Q: What surface does this minibinder cover on its target, an ApeA N-terminal domain-containing protein from Hyphomicrobiales?

The target sequence is: MALLIRAKDMLKRITGVSTPWFGVSWNPPTSDRDAVRKFLAFLEDRRALFNPLPAEVEDDVISSIHMIRAECTTAVGALSEKAPGVAHVRAIGAACRRFLDEPYPTFDDIMERRRDPYFDRDESHGRLRRGTHPAGFFTALGELRAFVGIQIAMLSSLYEIDIHGDLVRILPPLMDE

The starting binder is: SRIKALALLHYLRRGGIKAVREKAAELLKRLRRGEITAEEVERELYRFARENGFEILEFWVDAFLG

The two are predicted to dock like this:
Amino acid sequence: MALLIRAKDMLKRITGVSTPWFGVSWNPPTSDRDAVRKFLAFLEDRRALFNPLPAEVEDDVISSIHMIRAECTTAVGALSEKAPGVAHVRAIGAACRRFLDEPYPTFDDIMERRRDPYFDRDESHGRLRRGTHPAGFFTALGELRAFVGIQIAMLSSLYEIDIHGDLVRILPPLMDE
Amino acid sequence: SRIKALALLHYLRRGGIKAVREKAAELLKRLRRGEITAEEVERELYRFARENGFEILEFWVDAFLG
């Protein structure tokens, strides 16, 4: 299966408008574009970003997210210091780190934690709550995927790199104005 | 920048917290109309997050804009 979203169409997915009002052209250094292309190709091979959630095994997802975080560091090192893509790669890394350290909680988990900061530790079977039941883990994973998808769309737009394959699944949907 | 603020607001509209989705939709309208700036969006999101204890919202604002 070959899916494709063209880089030139990416800003309308991000902003909700067909034509970017930042009509300033720029020509990124070839080495920076190549670094971003390599990074995106790495992400295309990360099943944790796009496999159906019922098929995911938590340990395999965690291992894959660790790999994504490490690749973000490599990609930042390969980009020019002031490349606009650095911020987006770092944002992906930060979101991965947060997911690994403290999985993204559901709305209910956030509301419970706000009212009772020890809520996670007072479950009826006496266990420390890791923030989520398996459903909460998958909610956090879904939110991470959506966040990463937006950063990928920004990188695609900035560096004019088309997005291929299953990675298309996490790109932001076309938006109504 | 404005593009980052738009991206953040579109992300937040898809999140799991109803109050955040509604706030993001409100701010998105105002930003599109030119009634507020990207900096004002950032400040309002931080204020909203702190007032309501939405720690995760502060993280997303930092990740997009920090």
């Amino acid at each position: 299966m070959a899916l494709l979203i063209r880089a030139k169409d990416m800003l309308k997915r991000i902003t909700g408008v067909s034509t970017p009002w930042f009509g300033v052209s720029w020509n990124p250094p070839t080495s920076d574009r190549d670094a971003v292309r390599k990074f995106l190709a790495f992400l295309e091979d990360r099943r944790a970003l796009f496999n159906p959630l019922p098929a995911e095994v938590e340990d395999d997802v965690i291992s894959s997210i660790h790999m994504i975080r490490a690749e973000c560091t490599t990609a930042v090192g390969a980009l020019s210091e002031k490349a606009p893509g650095v911020a987006h790669v770092r944002a992906i890394g930060a979101a991965c780190r947060r997911f690994l350290d403290e999985p993204y909680p559901t709305f209910d988990d956030i509301m419970e934690r706000r009212r009772d900061p020890y809520f996670d530790r007072d479950e009826s079977h006496g266990r420390l709550r890791r923030g989520t039941h398996p459903a909460g883990f998958f909610t956090a994973l879904g939110e991470l995927r959506a966040f990463v998808g937006i950063q990928i769309a920004m990188l695609s737009s900035l560096y004019e790199i088309d997005i291929h394959g299953d990675l298309v699944r996490i790109l932001p949907p076309l938006m109504d104005e | 920048s404005r593009i980052k603020a738009l991206a953040l607001l579109h992300y937040l509209r898809r999140g799991g917290i109803k109050a955040v989705r509604e706030k993001a939709a409100e701010l998105l309208k105002r930003l599109r109309r030119g009634e507020i700036t990207a900096e004002e969006v950032e400040r309002e999101l931080y204020r909203f997050a702190r007032e309501n204890g939405f720690e995760i919202l502060e993280f997303w604002v930092d990740a997009f804009l920090g």

A: It covers a mostly helical patch, where nonpolar target residues such as A95, F147 and I150 lie alongside the charged R98 and E143. The binder meets it mainly with helices 1 and 4. All structures and outcomes here are computed, and none is measured. Each candidate is compared with the reference, the best design so far.

Q: Binder Y11, in helix 1, touches target A146, F147 and I150 and hydrogen-bonds to the backbone of E143. What does Y11F do?

A: It is predicted to strengthen binding greatly, and the candidate becomes the reference. The ring keeps its nonpolar partners without the hydrogen bond, while the binder shifts and its W60 leaves target A95. This greasy site may suit a ring with no hydroxyl to bury.

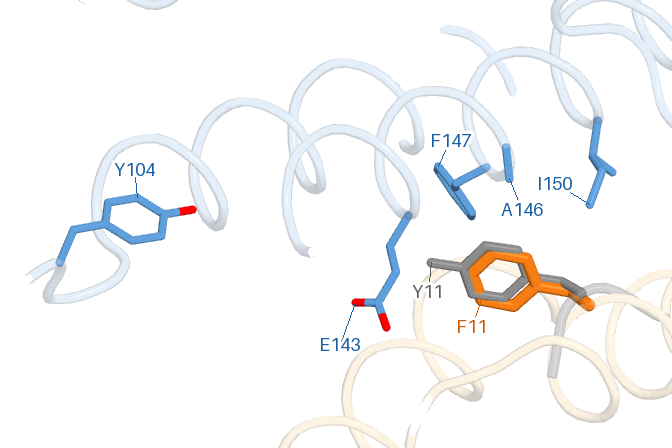
Y11F beside target E143, A146, F147 and I150, with the old side chain gray, the new one orange and target residues blue. In every panel, a dashed line is a polar contact in that particular model; a bond that most other predictions lack is treated as absent in the text.

Q: In helix 4, binder F64 rests against target F147 and I150. How does F64M fare?

A: This replacement is predicted to strengthen binding and is carried forward. Methionine only grazes target F147, I150 and Q151, and binder I3 loses target T15. The contacts do not explain the gain, though a flexible chain may fit more easily than a ring.

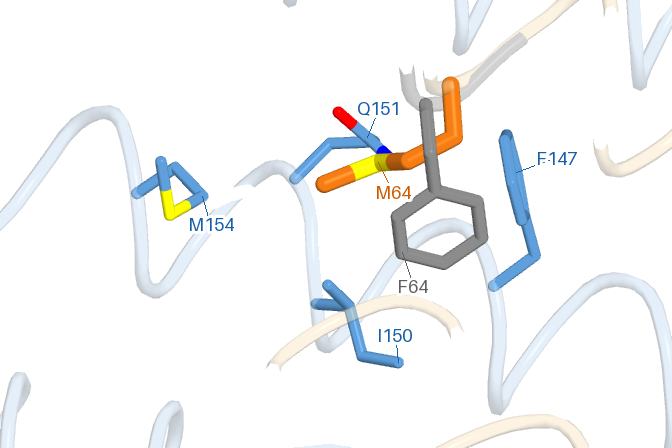
F64M with target F147, I150, Q151 and M154.

Q: What about F59W, where the binder's helix 4 meets target A94, A95 and R98?

A: It is predicted to weaken binding, so F59 stays. Tryptophan reaches the same residues, leaving the cause unclear; its larger ring may sit less comfortably.

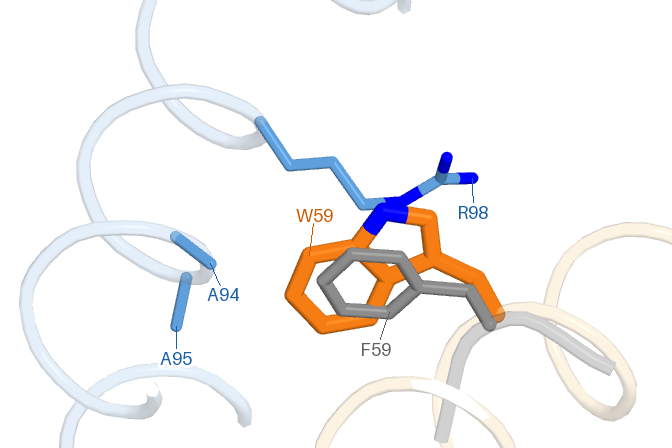
F59W with target A94, A95 and R98.

Q: Binder G16, in a loop, just brushes target E143. What happens with G16P?

A: Proline is predicted to strengthen binding and joins the reference. It settles against target T139 and E143, and binder W60 also gains contact with E143. The ring probably adds packing surface while stiffening the loop.

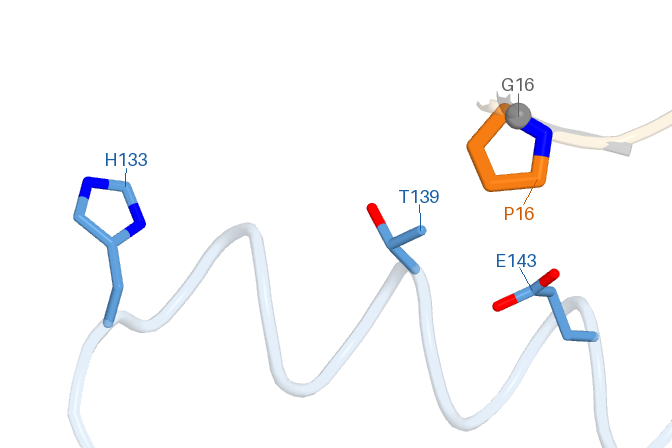
G16P with target H133, T139 and E143.

Q: Binder W60, in helix 4, now lies against target E143 and F147. And W60V?

A: That candidate is predicted to weaken binding sharply and is set aside. Valine retains only F147. Binder P16, I56 and A63 also lose target T139, R98 and F147, respectively, suggesting that the large ring helps seat the surrounding interface.

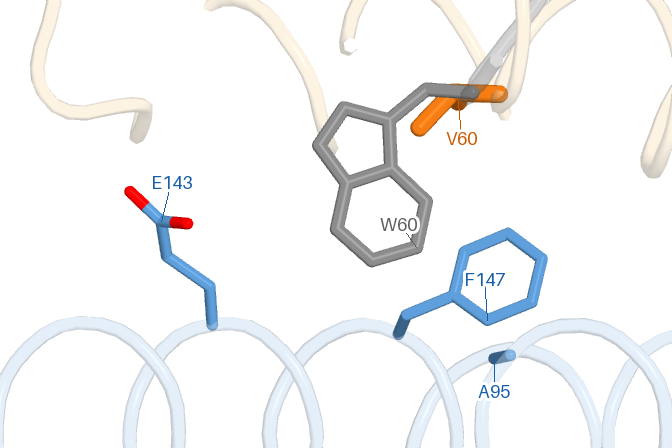
W60V with target A95, E143 and F147.

Q: Binder L28, in helix 2, has no consistent contact with the target. What comes of L28S?

A: It is predicted to strengthen binding, so the reference takes it on. Serine only skims target M175. Binder H10 moves its hydrogen bond from the backbone of target T15 to that of P173 and leans on that proline, while binder M64 loses target F147. The benefit may be indirect, through this rearrangement.

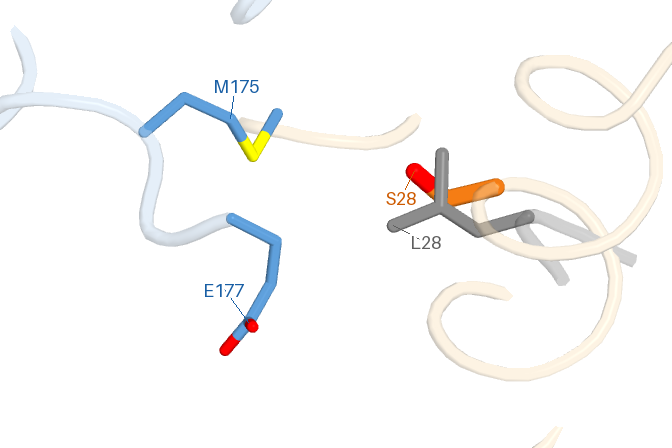
L28S with target M175 and E177.

Q: That leaves binder M64 against target I150. What if M64F restores the ring?

A: The reversal is predicted to weaken binding, and methionine remains. Phenylalanine touches both target F147 and I150, but binder I3 loses target M154. As in the earlier comparison, flexibility seems to serve better here than extra local contact.

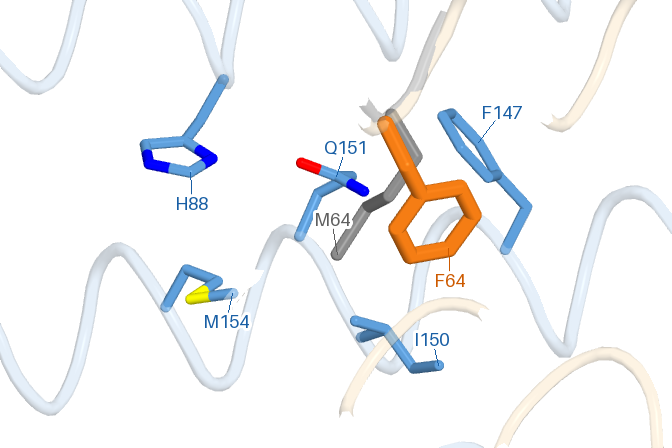
M64F with target F147, I150 and M154.

Q: Binder A7, in helix 1, lightly touches target I14, T15, I150 and M154. How does A7Y compare?

A: Tyrosine is predicted to weaken binding greatly, so A7 is retained. The new side chain contacts target L11, I14, I150, A153, M154 and P172 and hydrogen-bonds to the backbone of M10, while binder L6 loses target T15. Those new contacts may reflect crowding in a space better sized for alanine.

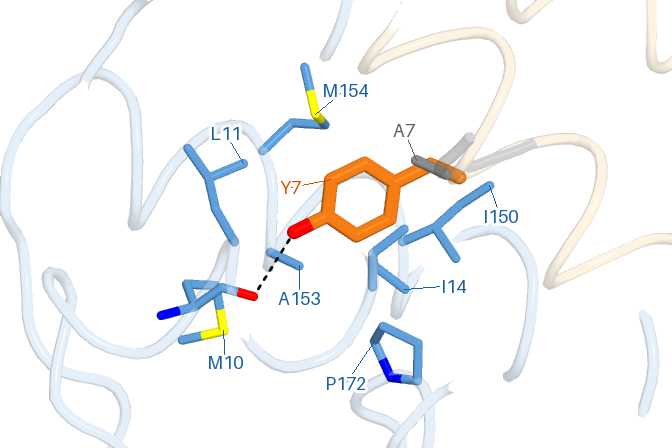
A7Y with target M10, L11, I14, I150, A153, M154 and P172.

Q: Returning to binder F59, against target A94, A95 and R98, what does F59A do?

A: It is predicted to weaken binding by a wide margin and is dropped. Alanine keeps only R98, although binder M64 regains target F147. A methyl group is probably too short to cover the target's A94 and A95.

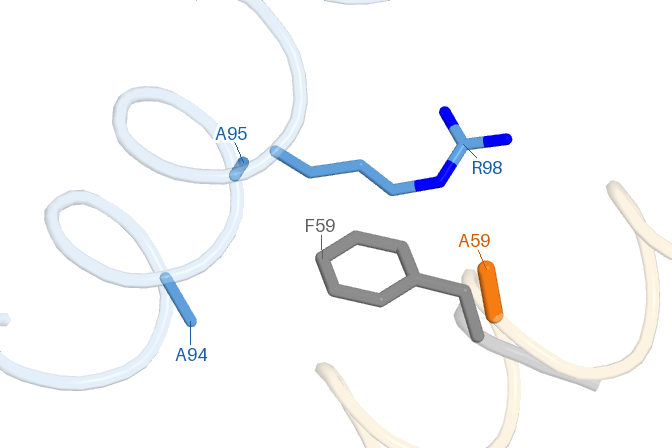
F59A with target A94, A95 and R98.

Q: Binder I56, in helix 4, also leans on target R98. What is expected of I56W?

A: This replacement is predicted to weaken binding, leaving the reference unchanged. Tryptophan trades R98 for target Y104, and binder I3 loses target L11. The more compact isoleucine may fit better along the arginine's side chain.

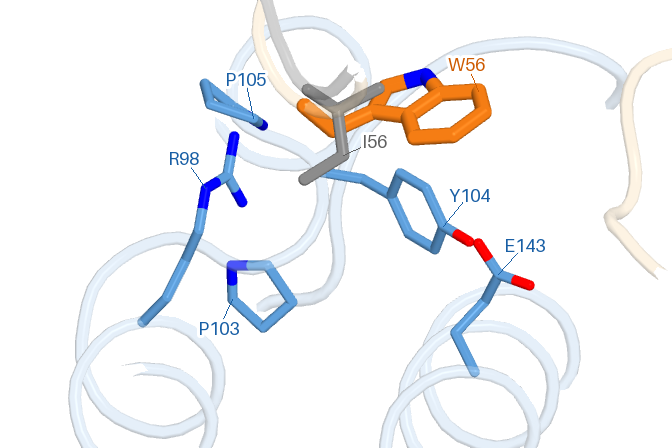
I56W with target R98 and Y104.

Q: In the current reference, binder W60 contacts target A95 and F147 and hydrogen-bonds to E143. What about W60K?

A: Lysine is predicted to weaken binding severely and is not kept. The binder has no reliable placement, so new contacts cannot be described. Although lysine could in principle pair with glutamate, it lacks the broad aromatic face this site seems to favor.

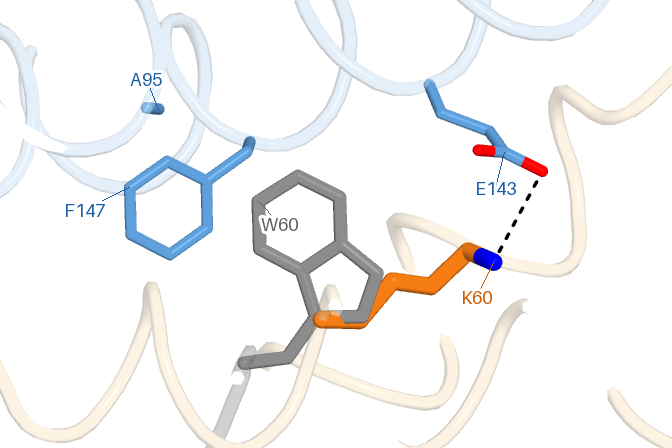
W60K with target A95, E143 and F147.

Q: How does M64Y fare, given that the binder's methionine sits against target I150?

A: It is predicted to weaken binding greatly, so M64 stays. Tyrosine reaches target H88, F147, I150 and Q151, while binder A63 loses F147. A rigid ring may disturb neighboring packing, and the hydroxyl may be costly to bury.

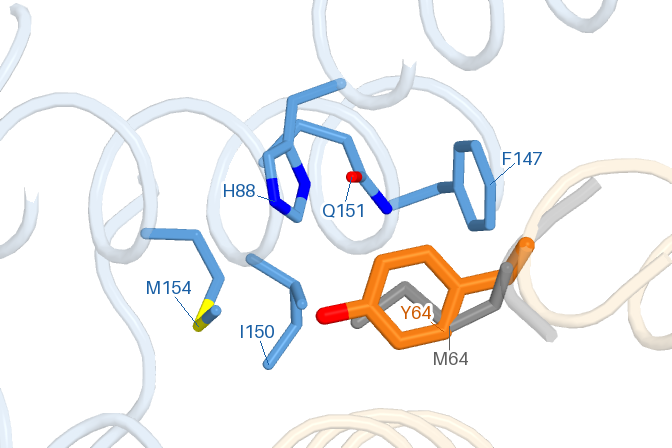
M64Y with target H88, F147, I150 and Q151.

Q: And W60H, replacing the binder's ring that meets target A95, F147 and E143?

A: Histidine is predicted to weaken binding sharply, and the reference keeps tryptophan. Only the F147 contact survives at this position. The binder shifts, its I3 leaves target L11, and its H10 loses the hydrogen bond to target P173. A smaller ring apparently cannot span the site.

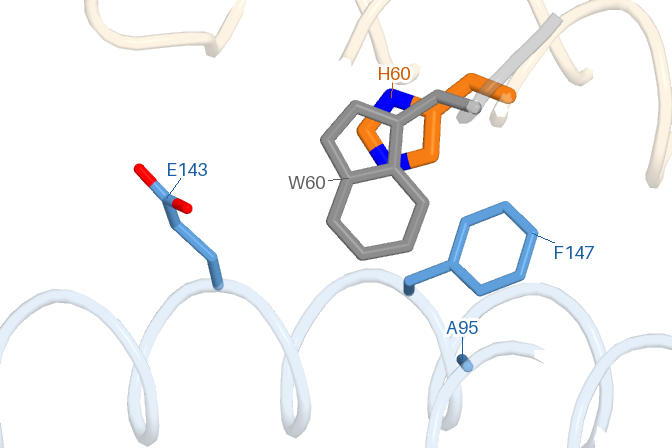
W60H with target A95, E143 and F147.

Q: Binder R13, in helix 1, makes glancing contact with target M175. What does R13T change?

A: Predicted binding is about the same, and the reference stands. Threonine makes no lasting contact with the target, so this position probably contributes little with either residue.

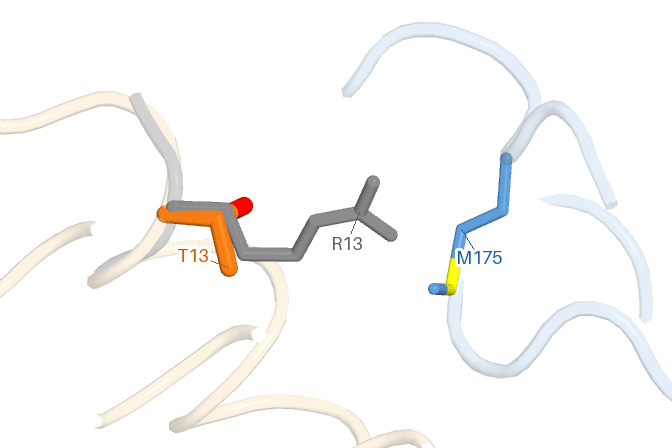
R13T with target M175.

Q: What happens with F59L, at the binder's contact with target A94, A95 and R98?

A: This candidate is predicted to weaken binding greatly and is set aside. Leucine holds only R98, the binder shifts, and its P16 and W60 lose target T139 and A95, respectively. Being nonpolar seems insufficient here without the shape of a phenyl ring.

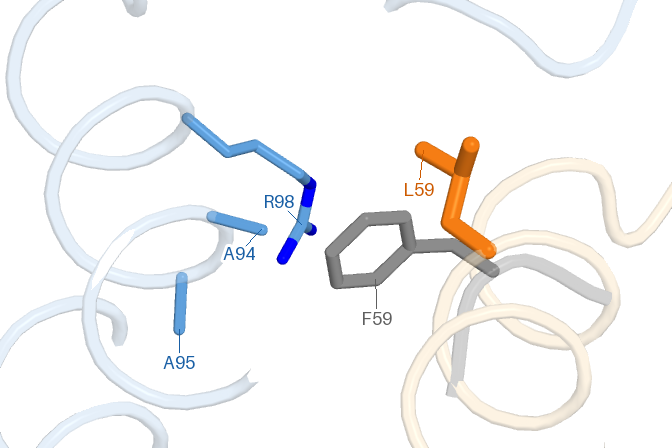
F59L with target A94, A95 and R98.

Q: Which design comes out best overall?

A: The reference carrying Y11F, G16P, L28S and F64M. Together these replacements are predicted to strengthen binding greatly over the start, and the interface is modelled with confidence.

Its sequence is: SRIKALALLHFLRRGPIKAVREKAAELSKRLRRGEITAEEVERELYRFARENGFEILEFWVDAMLG

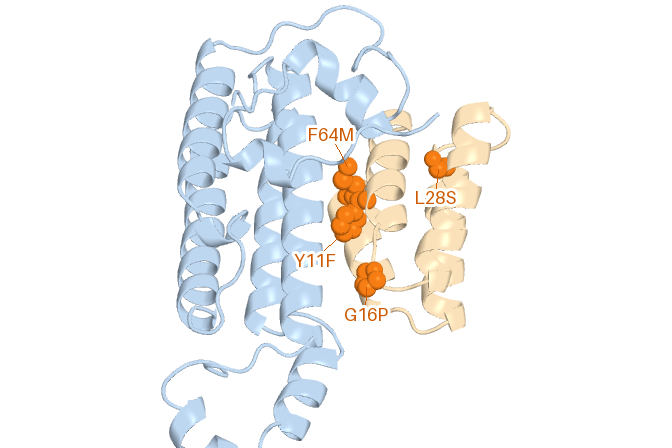
The whole final complex, with the target pale blue, the binder pale orange and side chains that differ from the start as orange spheres.

Q: What does this target want from a binder?

A: The predictions favor a closely fitted aromatic core: binder F11 against target A146, F147 and I150, binder F59 across target A94, A95 and R98, and binder W60 spanning target A95 and F147 while hydrogen-bonding to E143. Binder I3, L6, H10, R14 and A63 extend the interface, though no replacement tests them.

Around that core, the predictions favor a binder with small alanine at 7, proline at 16, serine over leucine at 28, isoleucine over tryptophan at 56 and flexible methionine at 64. They argue against a hydroxyl on the ring at 11, smaller side chains at 59 or 60, a larger ring at 59, and aromatic bulk at 7, 56 or 64, even where it touches more of the target.